# Reading a Nanobody Interface Swap by Swap: Peptidylprolyl Isomerase

The target is a peptidylprolyl isomerase from *Winogradskyella* sp.

Target sequence: MKYLLSIILIVSIPFVTNAQDKAEEISPQLIEANANDITSEYNKKLFLTGVQLPLFKKKVSEFLYKAEGIKNSLSGKEKLDALYLLQTEEAKYMQDILTQTQYRQYLKLRSNIQPLERS

Starting nanobody, with both chains numbered sequentially from their first residue: QVQLQESGGGLVQAGDSLRLSCAASGRLSSTNIMGWFRQAPGKEREFVAASGRKTYYADSVKGRFTISRNNAKNTVYLQMNSLKPEDTAVYYCVAALFPSSGGGSGYSSQQYWGQGTQVTVSS

The predicted pose of the binder on its target:
């Protein structure tokens, strides 16, 4: 429980959360903003083509939505295992989008741009 | 925990400008997203603008609104130009925290909302 504690306004904004408590869901538009930010960081090194860029961003976005679901429903080792498998699945799709040279660079950049959470 | 405090709302005429500010207390990093949503009477809350590493806007405000951010002050601004009666709403500041690294972070992603500030645009 908690709280409640942030300032609440005329429109009742649900609030709640912590790792020990609970997390409020992130608005889809802010997840999409984050997906765009992540894609932009990769693009600095990968130089994605006009065809690759929207496909790459779409997969980043799909990963982020799925990762939020995992973070909201699992904890501890189960969460980390699920996130690792999700990251592996994302990489398989990126391999279909990227050239081999881009894919190798993607794998090297991944730990800095999209680090896995630790418990 | 993060608390958000909006300021700068008010009553103006169509065509006027306003600048909203939102200061965050608590710990934010430059990889967090800050932004604005708004809610008009009888309508659902809608996205306005967001600032992360880049800026993002709803189609209805592109070219008229500008979001900017001072990371040293944990403050986000919304410059609203060429205001229309349709922009009348309570404007809410938001911050979305995405844990960035696996080294030591135990928190899930979280979103915080401010109290809101009223913007009223008369014709």
């Amino acid at each position: 429980m908690k709280y409640l504690l942030s300032i609440i306004l005329i429109v009742s904004i649900p609030f709640v959360t912590n790792a020990q408590d609970k997390a409020e869901e992130i608005s889809p538009q802010l997840i999409e903003a984050n997906a765009n930010d992540i894609t932009s960081e990769y693009n600095k090194k990968l130089f994605l083509t006009g065809v690759q860029l929207p496909l790459f961003k779409k997969k980043v976005s799909e990963f982020l939505y799925k990762a939020e679901g995992i973070k909201n429903s699992l904890s501890g080792k189960e969460k980390l295992d699920a996130l690792y498998l999700l990251q592996t699945e994302e990489a398989k799709y990126m391999q279909d989008i990227l050239t081999q040279t881009q894919y190798r660079q993607y794998l090297k950049l991944r730990s800095n741009i999209q680090p896995l959470e630790r418990s | 925990q993060v608390q958000l405090q909006e300021s700068g709302g008010g009553l103006v005429q169509a065509g006027d400008s306003l600048r909203l500010s939102c200061a965050a207390s608590g710990r934010l990093s430059s990889t967090n997203i800050m932004g604005w949503f708004r809610q008009a009477p009888g309508k659902e809350r809608e996205f306005v603008a967001a600032s992360g590493r880049k800026t993002y806007y709803a189609d209805s405000v592109k070219g008229r609104f500008t979001i900017s951010r001072n990371n040293a002050k944990n403050t986000v601004y919304l410059q609203m130009n060429s205001l229309k009666p349709e922009d009348t709403a309570v404007y809410y500041c938001v911050a979305a925290l995405f844990p960035s690294s696996g080294g030591g972070s135990g928190y899930s992603s979280q979103q915080y909302w401010g109290q809101g500030t009223q913007v009223t645009v008369s014709s």

Every structure and every effect below was computed from modelled interfaces; none was measured in an experiment.

## Trial 1: positions 50 and 109

The starting design was the first incumbent. Glycine in place of Ala50, in CDR2, was combined with glycine in place of Ser109, in CDR3. Ala50 only grazed the target's Leu30, while Ser109 packed against Ile26 and hydrogen-bonded to Glu68.

The pair scored level with the incumbent, which stayed in place. Gly50 had no steady contact, and Gly109 made a backbone hydrogen bond to the target's Lys71. The pose shifted, and the binder's Tyr107 and Ser108 found new packing while Phe37, Lys54 and Tyr56 each lost a contact. These gains and losses may roughly have cancelled.

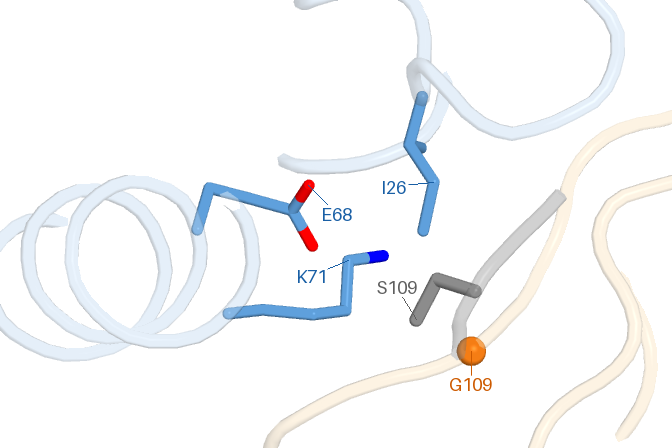
Glycine in place of Ser109, with the old side chain in gray, the new residue in orange and the target's Ile26, Glu68 and Lys71 in blue. In every panel, a dashed line is a polar contact in that particular model; the text goes by what most predictions agree on, which may be fewer bonds.

## Trial 2: positions 101 and 109

Both swaps fell in CDR3: threonine in place of Ser101, which brushed the target's Pro115, and tryptophan in place of Ser109, with its packing on Ile26 and hydrogen bond to Glu68.

This variant scored far below the incumbent, which was retained. The model could not place it reliably, so no new contacts can be read. Tryptophan is much larger than serine, and its bulk may not have fitted beside Ile26, though the threonine swap came with it.

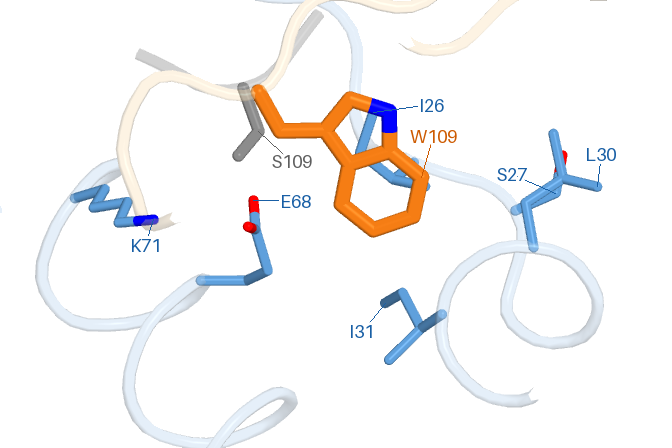
Tryptophan in place of Ser109, laid onto the earlier design's pose, near the target's Ile26, Glu68 and Lys71.

## Trial 3: positions 50 and 107

Isoleucine replaced two residues at once: Ala50 in CDR2, which grazed the target's Leu30, and Tyr107 in CDR3, which lightly touched Glu117.

The computed result was far below the incumbent, and neither swap was carried forward. No dependable pose emerged. Since both old residues made only slight contact, the interface does not explain so large a fall, nor does the trial show which isoleucine was responsible.

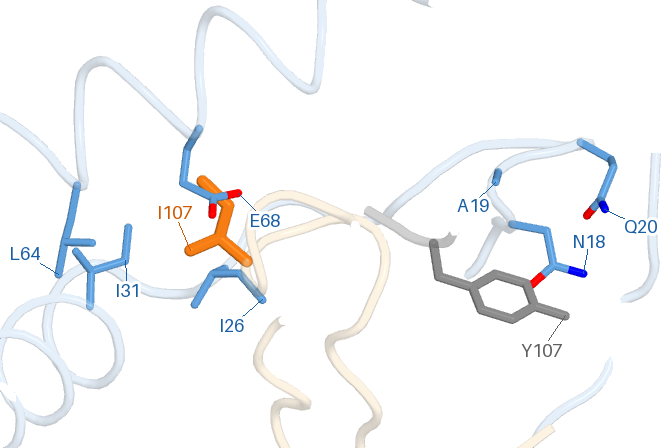
Isoleucine in place of Tyr107, laid onto the earlier design's pose, near the target's Gln20, Ile26 and Glu68.

## Trial 4: positions 98 and 112

Tryptophan took the place of two CDR3 aromatics, Phe98 and Tyr112. Phe98 packed against the target's Ile26 and Asn34; Tyr112 had no steady contact.

The double swap scored far below the incumbent, which remained the reference. Yet Trp98 packed on the same two target residues, Trp112 still touched nothing steadily, and Tyr107 even gained packing on Gln87 and Glu90 as the pose shifted. The listed contacts do not account for the drop.

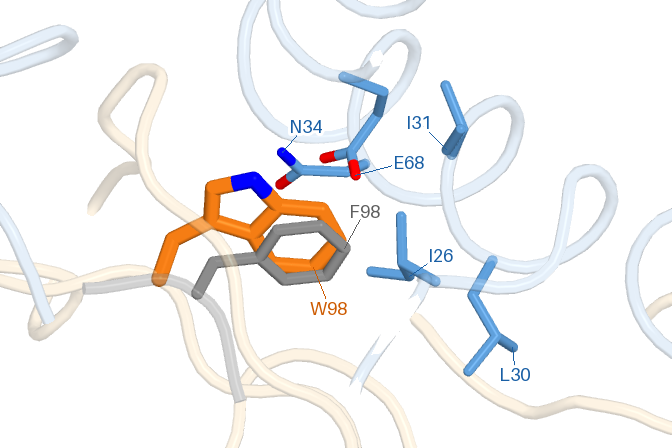
Tryptophan in place of Phe98, near the target's Ile26, Leu30 and Asn34.

## Trial 5: positions 56 and 109

Glycine in place of Tyr56, in CDR2, accompanied arginine in place of Ser109, in CDR3. Tyr56's side chain hydrogen-bonded to the backbone of the target's Ala33 and Asp37 and to the side chain of Asp37, and packed on Ala33, Asn36 and Asp37. Ser109 packed on Ile26 and hydrogen-bonded to Glu68.

The variant scored far below the incumbent, and both swaps were dropped. Its pose was too uncertain to interpret. Glycine has no side chain with which to replace the tyrosine's contacts, a likely part of the loss, but the arginine's share cannot be separated.

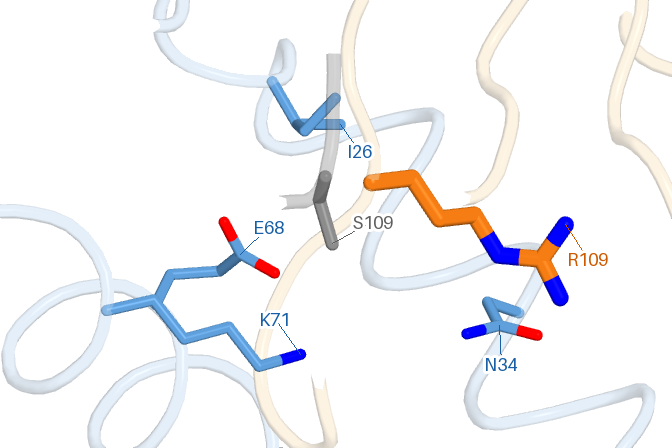
Arginine in place of Ser109, laid onto the earlier design's pose, near the target's Ile26, Glu68 and Lys71.

## Trial 6: positions 56 and 111

Leucine in place of Tyr56 was joined by tyrosine in place of Gln111, in CDR3. Tyr56 had the hydrogen bonds and packing described in the previous trial. Gln111 packed on the target's Ile26 and hydrogen-bonded to both the backbone and the side chain of Ser27.

Again the score was far below the incumbent's, and the incumbent stood. The model settled on no trustworthy placement. Leucine can pack but cannot hydrogen-bond through its side chain, which may have cost the contacts at Asp37; the simultaneous change at 111 leaves that unproven.

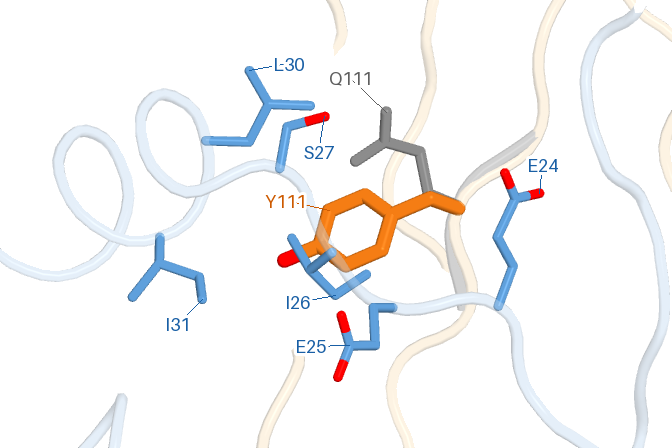
Tyrosine in place of Gln111, laid onto the earlier design's pose, near the target's Glu24, Ile26 and Ser27.

## Trial 7: positions 31 and 108

Arginine in place of Thr31, in CDR1, was paired with aspartate in place of Ser108, in CDR3. Thr31 had no steady contact, and Ser108 merely skimmed the target's Lys71 and Lys79.

This design scored above the incumbent and replaced it, so Arg31 and Asp108 were carried forward. Arg31 hydrogen-bonded to the target's Asn34, and Asp108 formed a salt bridge with Lys79, although it also sat near the like-charged Glu117. The pose shifted too. New polar and charged contacts probably helped, with the credit undivided between the two swaps.

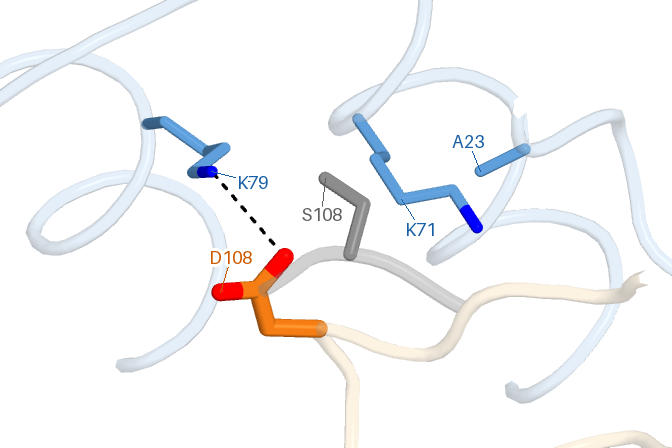
Aspartate in place of Ser108, near the target's Ala23, Lys71 and Lys79.

## Trial 8: positions 109 and 110

Two neighbors in CDR3 changed: tyrosine in place of Ser109 and arginine in place of Gln110. Ser109 packed on the target's Ile26 and hydrogen-bonded to Glu68, while Gln110 lightly touched Glu24 and Ile26.

The result was far below the incumbent, which kept its place. In the shifted pose neither new residue held a steady contact. Elsewhere, Phe37 lost its packing on Gln29, Lys54 its backbone hydrogen bond to Asp37, and Tyr56 its packing on Asp37. The added bulk at two adjacent positions may have disturbed the fit.

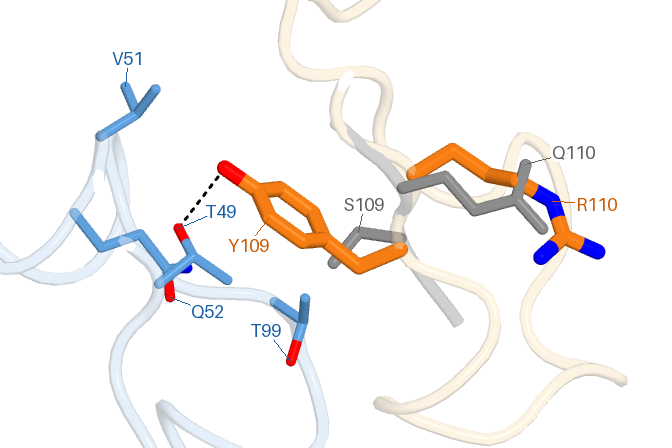
Tyrosine in place of Ser109 and arginine in place of Gln110, with the old binder laid onto the new pose, near the target's Thr49, Val51, Gln52 and Thr99.

## Trial 9: positions 54 and 98

Arginine in place of Lys54, in CDR2, came together with glutamate in place of Phe98, in CDR3. Lys54 contributed a backbone hydrogen bond to the target's Asp37; Phe98 packed on Asn34.

The pair scored far below the incumbent, and neither swap was kept. No reliable pose was produced. Putting a negative charge where an aromatic ring had packed is a plausible cause, but the arginine swap was not isolated.

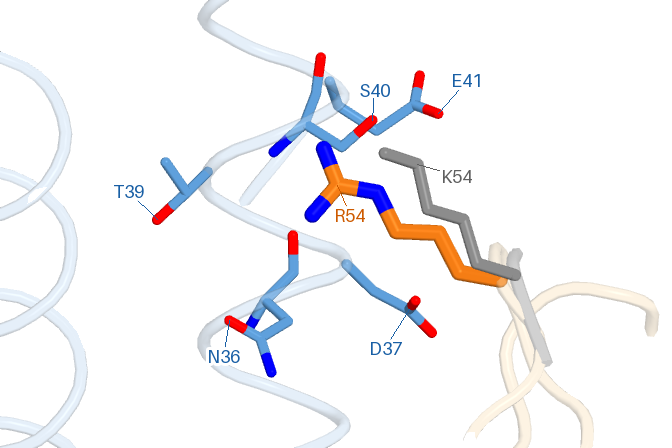
Arginine in place of Lys54, laid onto the earlier design's pose, near the target's Asn36, Asp37 and Glu41.

## Trial 10: positions 54 and 109

Threonine in place of Lys54 was combined with leucine in place of Ser109. The lysine's contact was its backbone hydrogen bond to the target's Asp37; the serine packed on Ile26 and hydrogen-bonded to Glu68.

The variant scored level with the incumbent, which was retained. Thr54 only grazed Asp37. Leu109 still packed on Ile26 and made a backbone hydrogen bond to Lys71, and Tyr107 gained contacts with Lys71 and Gln87. Against that, Phe37 and Tyr56 lost contacts, and Arg53 lay near the like-charged Lys44. Leucine's nonpolar side chain suits Ile26, which may have offset losses elsewhere.

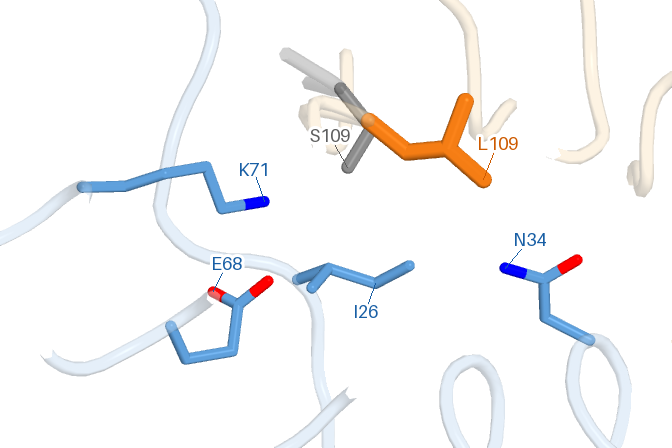
Leucine in place of Ser109, near the target's Ile26, Asn34, Glu68 and Lys71.

## Trial 11: positions 53 and 54

Two adjacent CDR2 residues changed: leucine in place of Arg53 and asparagine in place of Lys54. Both old residues made backbone hydrogen bonds to the target's Asp37, and Arg53 also packed on Asp37 and Glu41.

The new design scored above the incumbent and took over, carrying Leu53 and Asn54 forward. Leu53 preserved its predecessor's contacts. Asn54 kept the backbone bond and added a side-chain hydrogen bond to Asp37, while Tyr56 gained one to Asn36. Ala96 and Ser109 lost packing on Ile26. Asparagine's polar side chain offers a likely reason for the gain, though the two swaps were not separated.

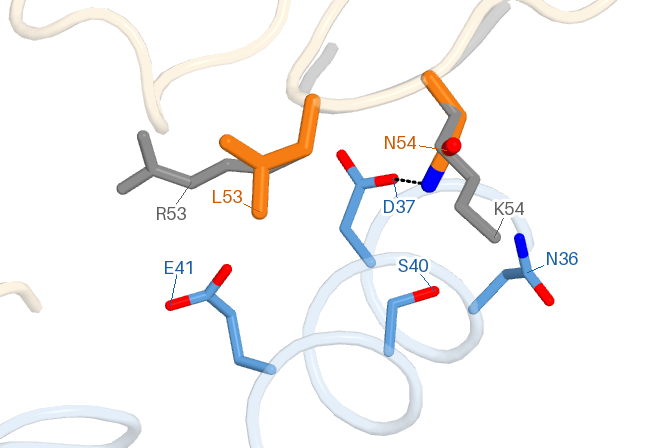
Leucine in place of Arg53 and asparagine in place of Lys54, near the target's Asn36, Asp37, Ser40 and Glu41.

## Trial 12: positions 98 and 100

In CDR3, leucine in place of Phe98 was joined by proline in place of Ser100. Phe98 packed on the target's Asn34, and Ser100 just brushed Pro115.

The outcome was level with the incumbent, so the incumbent remained. Leu98 packed on Ile26, Leu30 and Asn34, and Pro100 on Ile38, Ile113 and Pro115. The pose shifted, and Tyr56 lost its hydrogen bond to Asn36. The contacts do not make clear why so much added packing brought no computed gain.

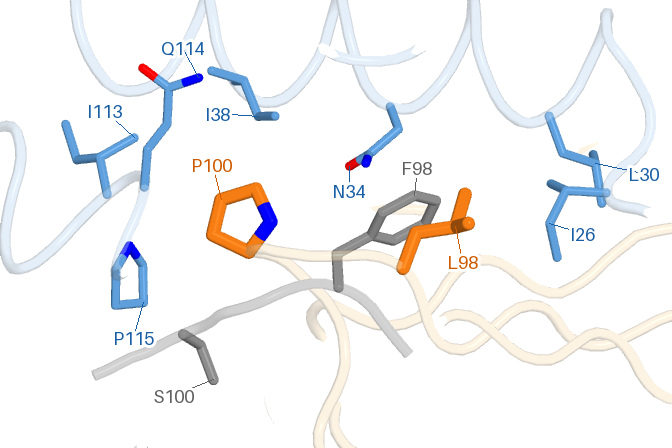
Leucine in place of Phe98 and proline in place of Ser100, near the target's Ile26, Asn34, Ile113 and Pro115.

## Trial 13: positions 104 and 110

Serine in place of Gly104 and lysine in place of Gln110 were both CDR3 swaps. Gly104 had no steady contact; Gln110 skimmed the target's Ala23, Glu24 and Ile26.

This pair scored above the incumbent and became the new one, with Ser104 and Lys110 carried forward. Ser104 still touched nothing steadily, while Lys110 packed on Ala23. As the pose shifted, Ala96 gained packing on Ile26 and Leu30, and Tyr56 exchanged its bond to Asn36 for one to the backbone of Asp37. The improved packing may have contributed, but neither swap can claim it alone.

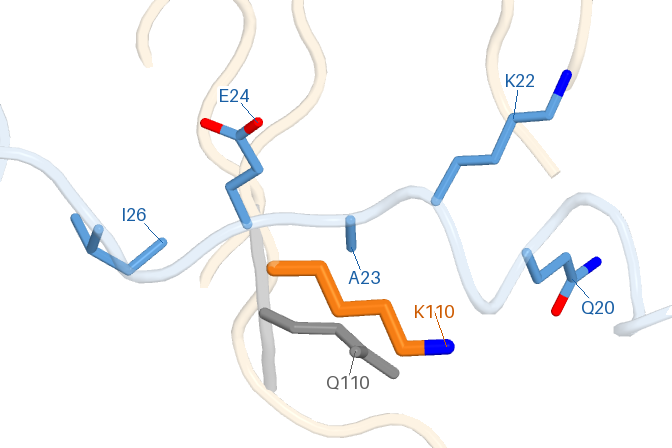
Lysine in place of Gln110, near the target's Gln20, Ala23, Glu24 and Ile26.

## Trial 14: positions 31 and 52

Threonine in place of Arg31, in CDR1, accompanied serine in place of Gly52, in CDR2. In this incumbent, Arg31 formed a salt bridge with the target's Glu41 and a side-chain hydrogen bond to the backbone of Ile113. Gly52 grazed Asp37.

The variant scored far below the incumbent, which held. Ser52 gained a hydrogen bond to Asp37, but Thr31 had no steady contact. Leu53 and Asn54 lost their backbone bonds to Asp37, and Phe37 its packing on Leu30. Uncharged threonine cannot form the salt bridge, a probable part of the decline.

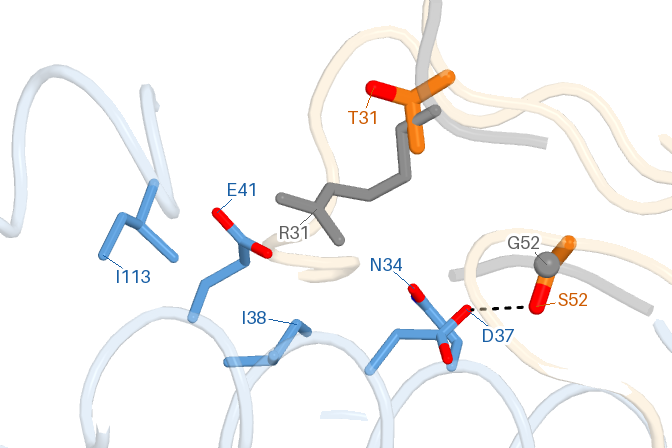
Threonine in place of Arg31 and serine in place of Gly52, near the target's Asp37, Glu41 and Ile113.

## Trial 15: positions 31 and 101

Aspartate in place of Arg31 was combined with glutamine in place of Ser101, in CDR3. Arg31 held its salt bridge to the target's Glu41 and its bond to the Ile113 backbone; Ser101 hydrogen-bonded to and packed on Asn112.

The predicted score was below the incumbent's, and both swaps were set aside. Asp31 made no steady contact, Gln101 only skimmed Pro115, and the pose shifted. Aspartate carries the same charge as Glu41, so attraction would have given way to repulsion, although the loss at 101 may also have mattered.

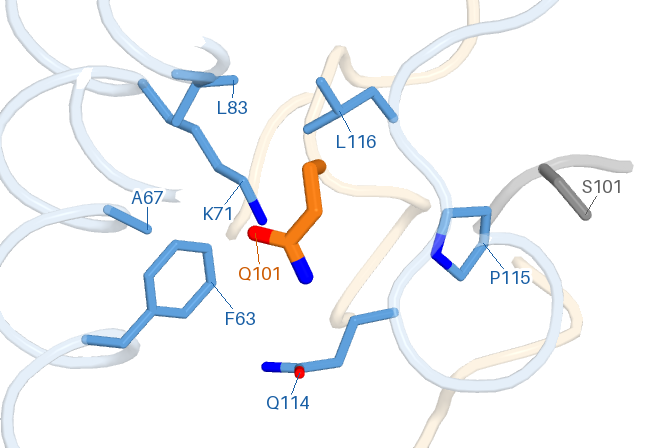
Glutamine in place of Ser101, with the old binder laid onto the new pose, near the target's Lys71, Gln114 and Pro115.

## Trial 16: positions 31 and 98

Asparagine in place of Arg31 was paired with tyrosine in place of Phe98. The arginine's contacts were again Glu41 and the Ile113 backbone, and the phenylalanine packed on the target's Ile26 and Asn34.

The double swap scored below the incumbent, which stayed. Tyr98 packed on the same two residues, whereas Asn31 had no steady contact and Ser101 lost its hydrogen bond to Asn112. Losing the positive charge opposite Glu41 is the likelier explanation, though the tyrosine was not tried alone.

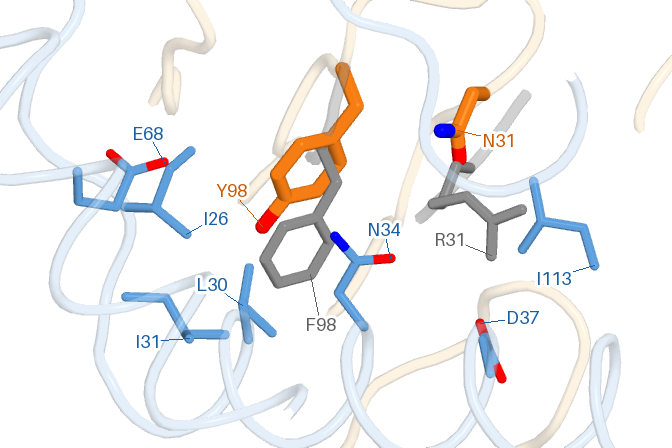
Tyrosine in place of Phe98 and asparagine in place of Arg31, near the target's Ile26, Asn34, Glu41's neighbor Asp37 and Ile113.

## The best design

The best design was the one from trial 13, carrying Arg31, Leu53, Asn54, Ser104, Asp108 and Lys110. It was predicted to score far above the starting nanobody, with a confidently modelled interface.

Best sequence: QVQLQESGGGLVQAGDSLRLSCAASGRLSSRNIMGWFRQAPGKEREFVAASGLNTYYADSVKGRFTISRNNAKNTVYLQMNSLKPEDTAVYYCVAALFPSSGGSSGYDSKQYWGQGTQVTVSS

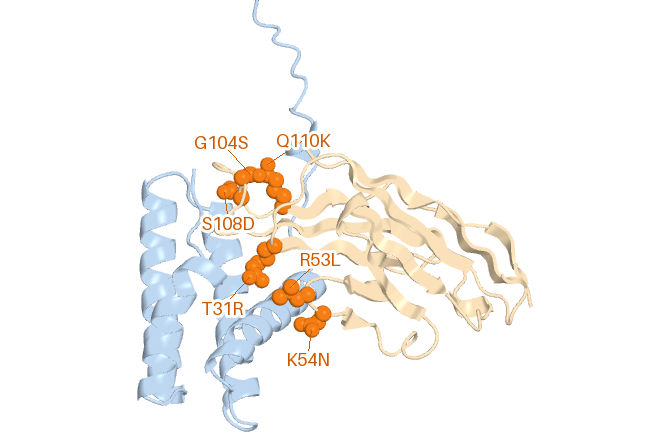
The whole final complex, with the target in pale blue, the binder in pale orange and the side chains that differ from the start as orange spheres.

## What this target wants from a binder

The predictions favored a positive charge at position 31, facing the target's Glu41: threonine, aspartate and asparagine all came with lower scores, though always beside a second swap. In CDR2, they favored leucine at 53 and asparagine at 54 together, around Asp37. Tyr56 is best left alone, since it both packs and hydrogen-bonds there, and glycine and leucine each accompanied a large fall.

In CDR3, position 98 calls for a nonpolar side chain against Ile26 and Asn34. Phenylalanine served, and leucine held level; glutamate and tryptophan appeared in much weaker variants. Position 109 tolerated serine, glycine and leucine, while tryptophan, tyrosine and arginine were all in designs that fell far behind, so bulk there is a risk. Aspartate at 108 can pair with Lys79, and lysine at 110 can pack on Ala23, but arginine at 110 shared in a failure. Because every trial changed two residues, these are predicted preferences, not isolated effects.